Interviewer: The target is undecaprenyl-phosphate Ara4FN transferase from Bacteroidota, possibly just one domain of it: MMQISVIIPLLNERESLNELHRWIAEVMRKNAFSYEIIFIDDGSTDGSWNEIKRIAAEDNQVKGIRFLKNYGKSQALNIGFKKSKR

The starting binder is a nanobody, numbered sequentially along its chain: QVKLEESGGGSVQTGGSLRLTCAASGRTFSIYAMGWFRQAPGKEREFVSGILLGDGSTGYADSVKGRFTISRDNAKNTVDLQMNSLKPEDTAIYYCAARSEIRIGGIYILISYWGQGTQVTVSS

Structure prediction before any mutation:
């Protein structure tokens, strides 16, 4: 069984998070992948973090990390790689 | 740091009702959501119902909407799942889940805690 970690750095993407999550989950189920989704909130101010928390509450395969301030996409990706499942 | 204790499982006939309770203890101040997942033999664990502790908003899996109701008691750090009109398809081990938001330095991380599970069996 293939195991995949999907790492998603974001900033102010509140309106797109539900649709993105649903699409990733559908793709992973159709391909029978074992997976996790790691959202990395790079300091959003638009309610993105609250939306990530709501998604994670309903999907055990979703994990979240939030920075208190914006560090930029490359640093967010680096931390996500360190937290990923391999 | 967080311990979850489930109660209220058991066996009932189709159409019956059961009420599950989950009590959280330990470092409960960081819990932002509580809820229930279930796992039937040979199937993946699936979301059943949850409640966000901040604003009280609730969510339900499509398969249980209209039959199950989640509620909380802030004074006791408990959530209840009232399960009405039970069907054989609801037979599963039900797990309480708690979601915490913790801060480590300049980073917030979401952590999940799980109970041991309680068996619900619905006979024809």
């Amino acid at each position: 069984m293939m195991q995949i970690s999907v790492i998603i750095p974001l900033l102010n993407e509140r309106e797109s998070l539900n649709e993105l999550h649903r699409w990733i989950a559908e793709v992973m189920r159709k391909n029978a992948f074992s997976y996790e989704i790691i959202f990395i909130d790079d300091g959003s101010t638009d309610g993105s973090w609250n939306e990530i928390k709501r998604i994670a509450a309903e999907d055990n395969q979703v994990k979240g990390i939030r920075f208190l301030k914006n560090y930029g996409k490359s640093q967010a990706l680096n931390i996500g790689f360190k937290k990923s499942k391999r | 740091q967080v311990k979850l204790e489930e109660s209220g499982g058991g066996s009932v006939q189709t159409g019956g009702s059961l009420r599950l309770t989950c009590a959280a203890s330990g470092r409960t101040f960081s819990i932002y959501a509580m809820g229930w997942f279930r796992q039937a033999p040979g199937k993946e664990r699936e979301f059943v119902s949850g409640i966000l502790l901040g604003d009280g908003s609730t969510g339900y899996a499509d398969s249980v909407k209209g039959r199950f109701t989640i509620s909380r008691d802030n004074a006791k750090n408990t959530v209840d799942l009232q399960m009405n009109s039970l069907k054989p398809e609801d037979t599963a081990i039900y797990y309480c889940a708690a979601r915490s938001e913790i801060r480590i330095g300049g980073i917030y991380i979401l952590i999940s805690y799980w109970g041991q599970g309680t068996q619900v069996t619905v006979s024809s």

Where does it sit?

Designer: Against a target helix bearing Trp49, Lys53 and Ala57, and along the neighbouring strand from Gly64 toward Leu68, where the binder's CDR3 pairs backbone to backbone. Every structure and effect here is predicted, and none is measured.

Interviewer: Take L52Y+R99V+R103M. The binder's Leu52, in CDR2, rests on target Arg54. In CDR3, Arg99 hydrogen-bonds to the Ala56 backbone and touches Ala57, while Arg103 grazes Leu68.

Designer: That ranks far worse than the start. No reliable pose emerges, and the blame cannot be divided among the changes.

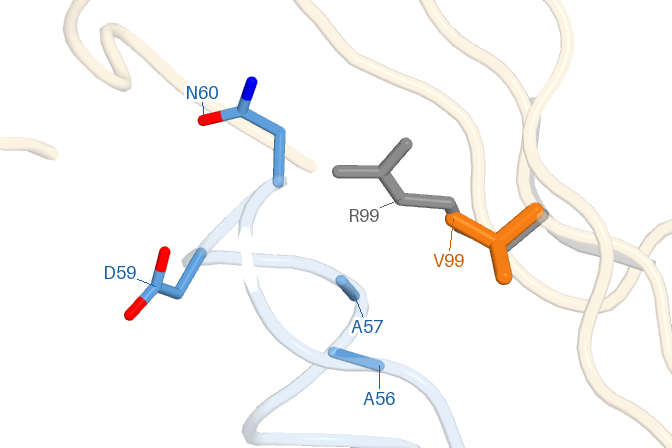
R99V near target Ala56 and Ala57, with the old side chain gray, the new one orange and target residues blue. Only one of the repeated predictions is pictured each time, with dashes for its possible hydrogen bonds; a bond that most other predictions lack is treated as absent in the text.

Interviewer: What about Y32M? Tyr32, in CDR1, lies against target Lys53 and hydrogen-bonds to its backbone.

Designer: Predicted binding is much weaker, with no dependable placement. Methionine lacks both the ring and the hydroxyl, and either could matter.

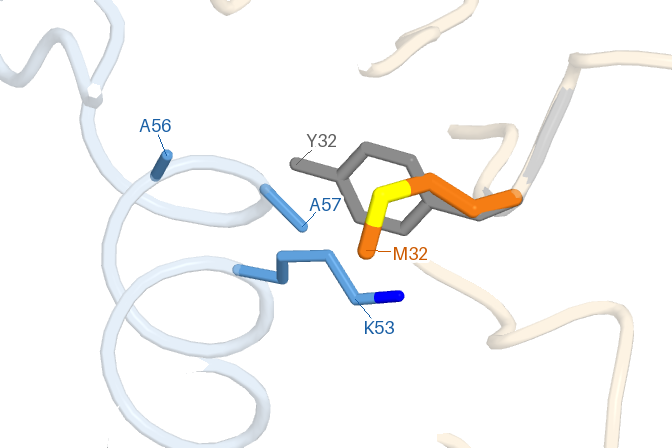
Y32M overlaid on the earlier pose, beside target Lys53.

Interviewer: And R99I, replacing the arginine at target Ala56 and Ala57?

Designer: It is predicted to bind far worse, and its position is uncertain. A short, branched hydrocarbon presumably cannot replace arginine's reach and hydrogen bonding.

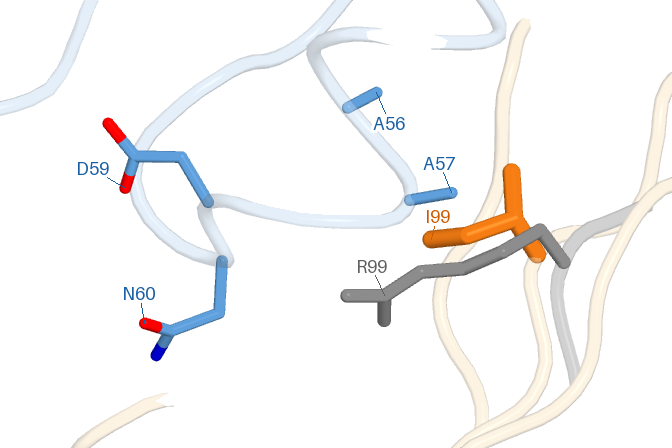
R99I near target Ala56 and Ala57.

Interviewer: I107E changes a CDR3 isoleucine that touches target Phe67.

Designer: Predicted affinity rises, making this the best design so far. Glu107 still meets Phe67, adds contact with Ile65 and forms a salt bridge with Lys83. Its carbon stem probably preserves the packing while its tip finds an opposite charge.

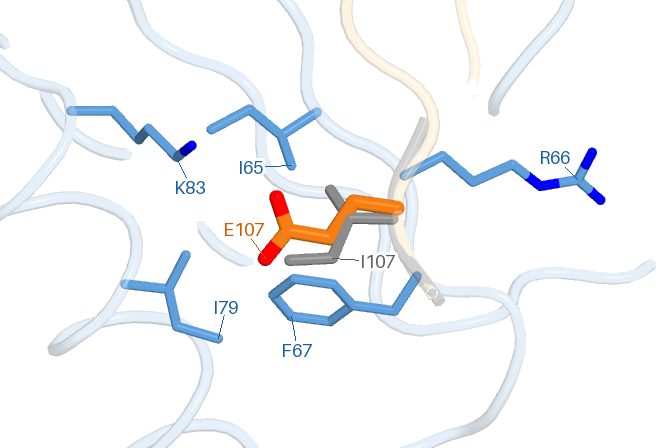
I107E with target Ile65, Phe67 and Lys83.

Interviewer: With Glu107 kept, what does R99Y do to the arginine bonded to target Ala56?

Designer: It ranks worse. Tyr99 lies against Ala56 and Ala57 but loses the backbone hydrogen bond, suggesting that packing alone falls short here.

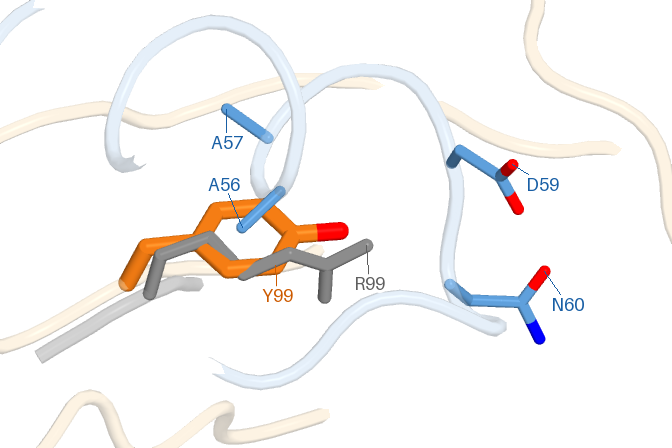
Y99 replacing Arg99 near target Ala56 and Ala57.

Interviewer: Consider Y108N. Tyr108, in CDR3, pairs its backbone with target Arg66 and leans on Arg66 and Leu68.

Designer: Predicted affinity falls sharply. The backbone bond survives, but the packing goes and the pose shifts. Asparagine is probably too small and polar to cover that surface.

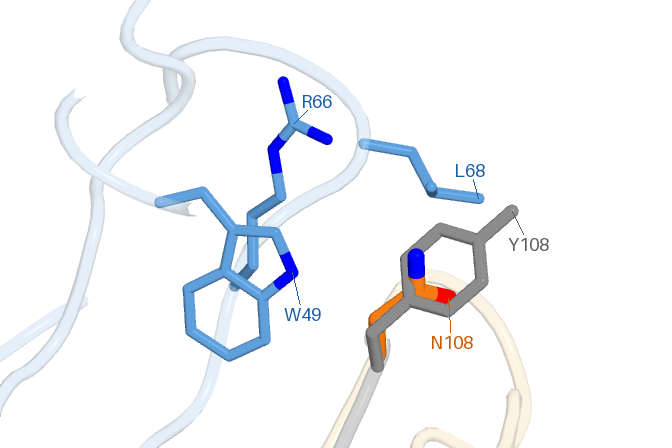
Y108N beside target Arg66 and Leu68.

Interviewer: And Y108F, at that same contact with Arg66 and Leu68?

Designer: Predicted binding is about the same, so tyrosine stays. Phenylalanine keeps the packing and the backbone bond, which implies that the hydroxyl adds little.

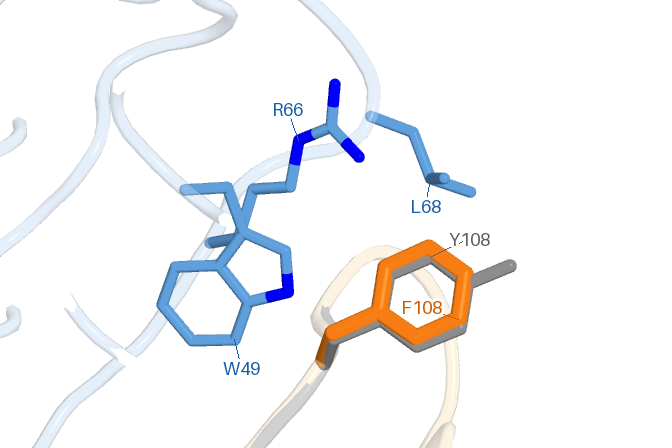
Y108F beside target Arg66 and Leu68.

Interviewer: Y32H puts a different ring where tyrosine meets target Lys53.

Designer: The variant ranks far worse. His32 still touches Lys53, but the hydrogen bond is gone, perhaps because the shorter side chain cannot reach the backbone.

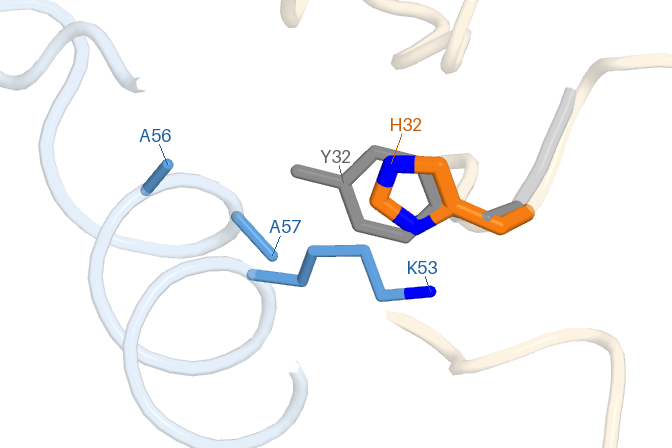
Y32H next to target Lys53.

Interviewer: How about Y32N+R103K+L110P? Tyr32 holds target Lys53, and Arg103 brushes Leu68. Leu110, in CDR3, contacts Trp49, Lys53 and Gly64, and pairs with the Gly64 backbone.

Designer: Together they are predicted to diminish binding greatly, leaving no trustworthy pose. Proline lacks a backbone NH and could disrupt strand pairing, but this variant doesn't isolate it.

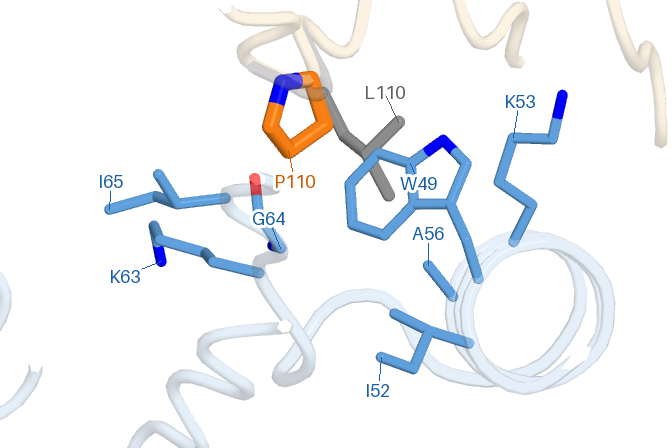
L110P overlaid on the earlier pose, near target Trp49, Lys53 and Gly64.

Interviewer: Y32K+R99W+Y108R changes the residues touching target Lys53, Ala56 and Arg66, respectively.

Designer: Predicted binding is far weaker, and the complex is poorly defined. The new positive charges may clash with Lys53 and Arg66, though no single change can be blamed.

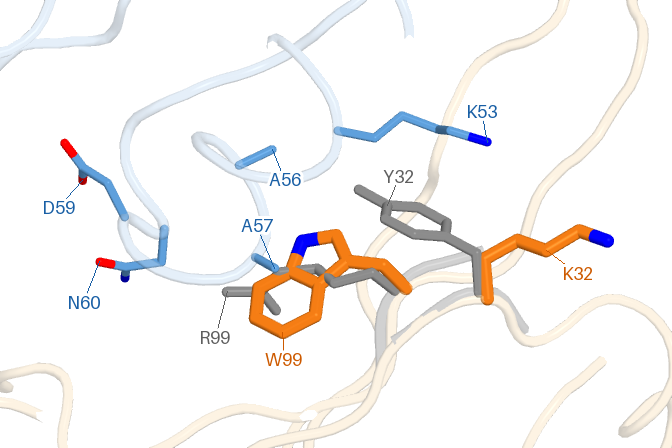
R99W and Y32K overlaid on the earlier pose, near target Lys53, Ala56 and Ala57.

Interviewer: What does Y32E do, with an acid replacing the tyrosine on target Lys53?

Designer: It ranks far worse, without a credible pose. An opposite charge nearby is evidently no substitute for tyrosine's shape and backbone hydrogen bond.

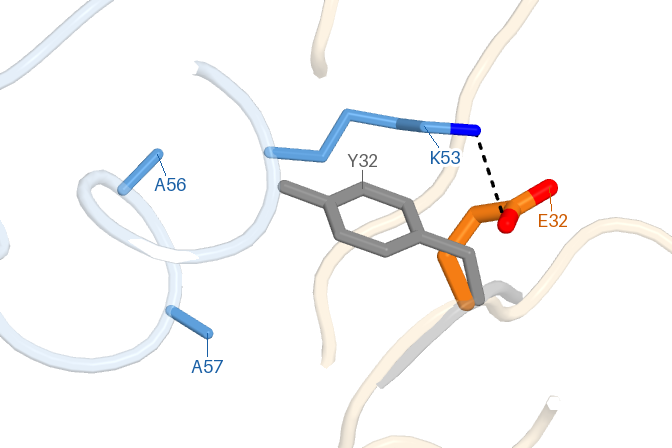
Y32E near target Lys53.

Interviewer: Then E101I. Glu101, in CDR3, hydrogen-bonds to target Trp49 and lies against Lys53, forming a salt bridge.

Designer: Predicted affinity drops steeply, and the binder has no clear placement. Isoleucine can make neither polar interaction, which is the likely cause.

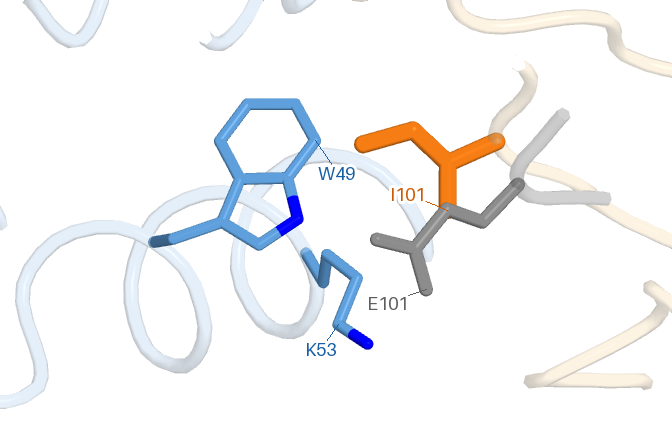
E101I overlaid on the earlier pose, with target Trp49 and Lys53.

Interviewer: What of G54S+I104E+Y108L? The binder's Gly54, in CDR2, and Ile104, in CDR3, make no lasting contact. Tyr108 sits on target Arg66 and Leu68.

Designer: This is predicted to bind better and becomes the best design so far. Leu108 keeps tyrosine's contacts and also reaches Trp49. Glu104 just skims Lys83, Ser54 has no lasting contact, and Arg103 now settles on Leu68. A better hydrophobic fit at 108 is plausible, but the credit belongs to the set.

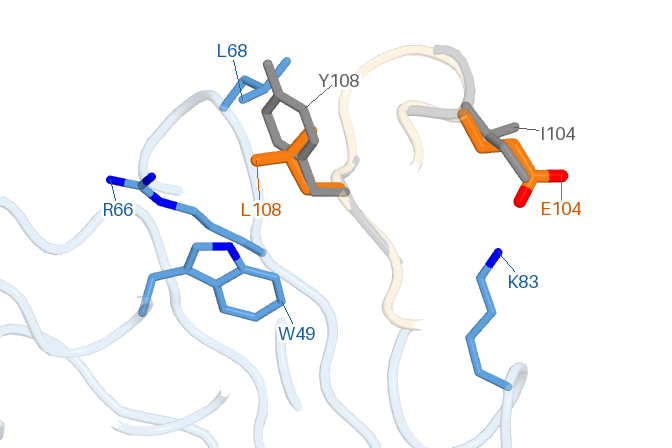
Y108L and I104E with target Trp49, Arg66, Leu68 and Lys83.

Interviewer: On that design, I111E changes a CDR3 residue with no persistent target contact.

Designer: It ranks about level, so isoleucine stays. Glu111 finds no steady partner either, which probably explains the indifference.

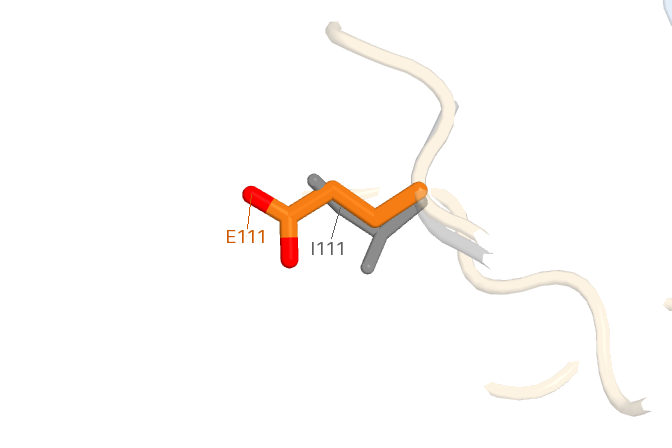
I111E, with no target residue close enough to draw.

Interviewer: And Y32E+R103T+L110N? The old residues touch target Lys53, Leu68, and the patch around Trp49 and Gly64, respectively.

Designer: Predicted binding is much weaker, with no convincing pose. Y32E alone was already very damaging, so this says little about the other changes.

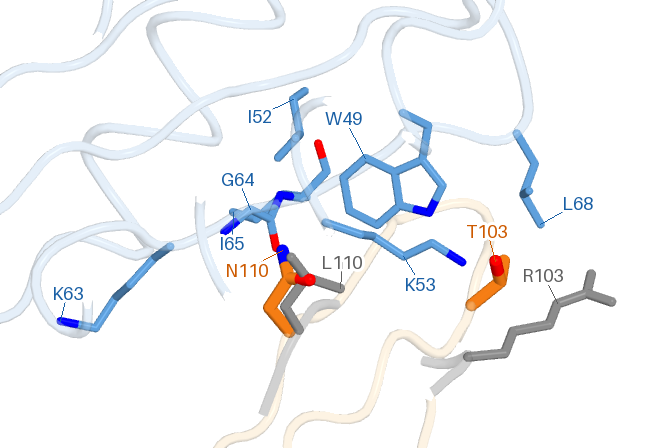
R103T and L110N overlaid on the earlier pose, near target Trp49, Gly64 and Leu68.

Interviewer: What happens with Y32N alone, at the contact with target Lys53?

Designer: It is predicted to bind far worse. Asn32 only grazes Lys53, the hydrogen bond disappears, and the binder's Arg99 loses contact with Ala57. Tyrosine may help seat the neighbouring loop too.

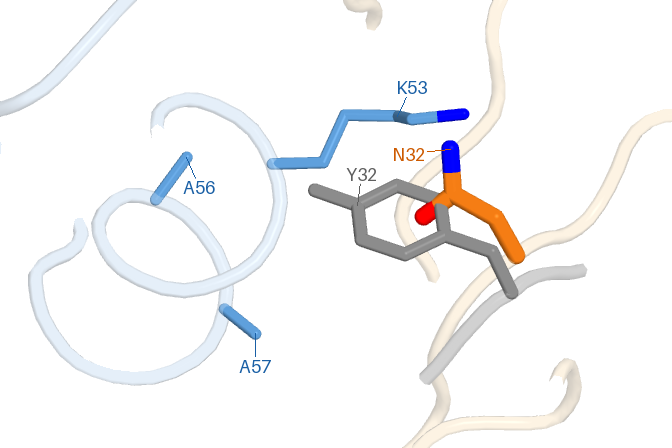
Y32N near target Lys53 and Ala57.

Interviewer: S112L changes a CDR3 serine that has no consistent contact with the target.

Designer: It is predicted to boost binding, giving a new best design so far. Leu112 rests on target Asn60. The binder's Arg99 trades packing on Ala57 for Ala56 and adds hydrogen bonds to the backbones of Asp59 and Val62. Leucine may fill a gap and help position that arginine.

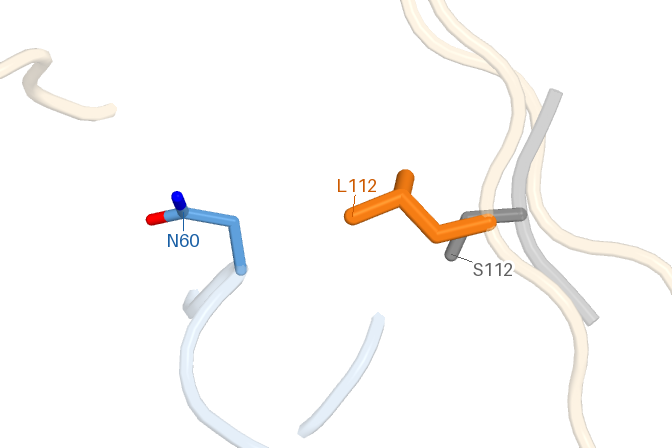
S112L beside target Asn60.

Interviewer: With Leu112 in place, what about R99I? Arg99 now bonds to the target backbone at Ala56, Asp59 and Val62.

Designer: It ranks far worse, again with no reliable pose. Isoleucine's side chain cannot donate hydrogen bonds, so it presumably leaves those backbone groups unpartnered.

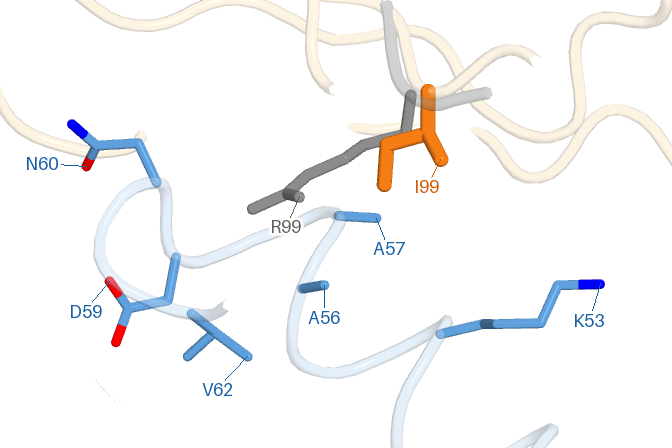
R99I overlaid on the earlier pose, near target Ala56, Asp59 and Val62.

Interviewer: Which design is best overall?

Designer: The one carrying G54S+I104E+I107E+Y108L+S112L. It ranks far better than the start, and its interface is predicted with confidence: QVKLEESGGGSVQTGGSLRLTCAASGRTFSIYAMGWFRQAPGKEREFVSGILLSDGSTGYADSVKGRFTISRDNAKNTVDLQMNSLKPEDTAIYYCAARSEIREGGELILILYWGQGTQVTVSS

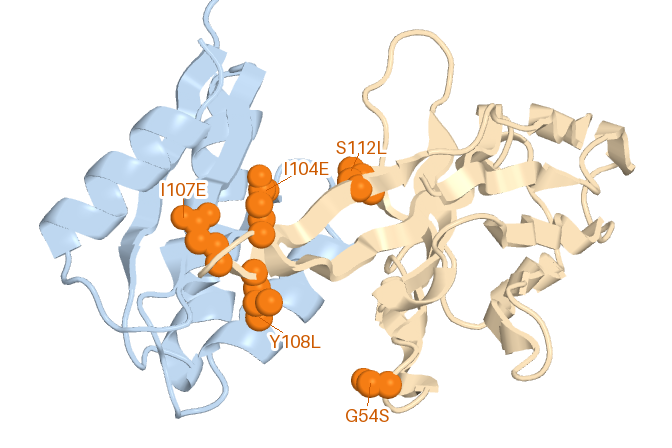
The whole final complex, with the target pale blue, the binder pale orange and the changed side chains as orange spheres.

Interviewer: So what does this target want from a binder?

Designer: Along the helix and the loop after it, the predictions favor Tyr32 against target Lys53, Glu101 engaging Trp49 and Lys53, and Arg99 bonding to the backbone at Ala56, Asp59 and Val62. Every replacement tried at those binder positions ranks worse.

Along the strand, the favored design keeps backbone pairing through the binder's Gly106, Leu108 and Leu110. The predictions favor a sizeable hydrophobic side chain at 108, an acid at 107 within reach of target Lys83, and leucine at 112 against Asn60. Leu110 spans helix and strand, though it is never changed alone. The binder's framework residues Phe37, Phe47 and Trp114 cover target Glu58 and Asn60, and its Leu52 rests on Arg54.

The predictions argue against trading the polar anchors at 99 and 101 for hydrophobic bulk, putting a small polar residue at 108, or assuming that a complementary charge can stand in for the tyrosine at 32.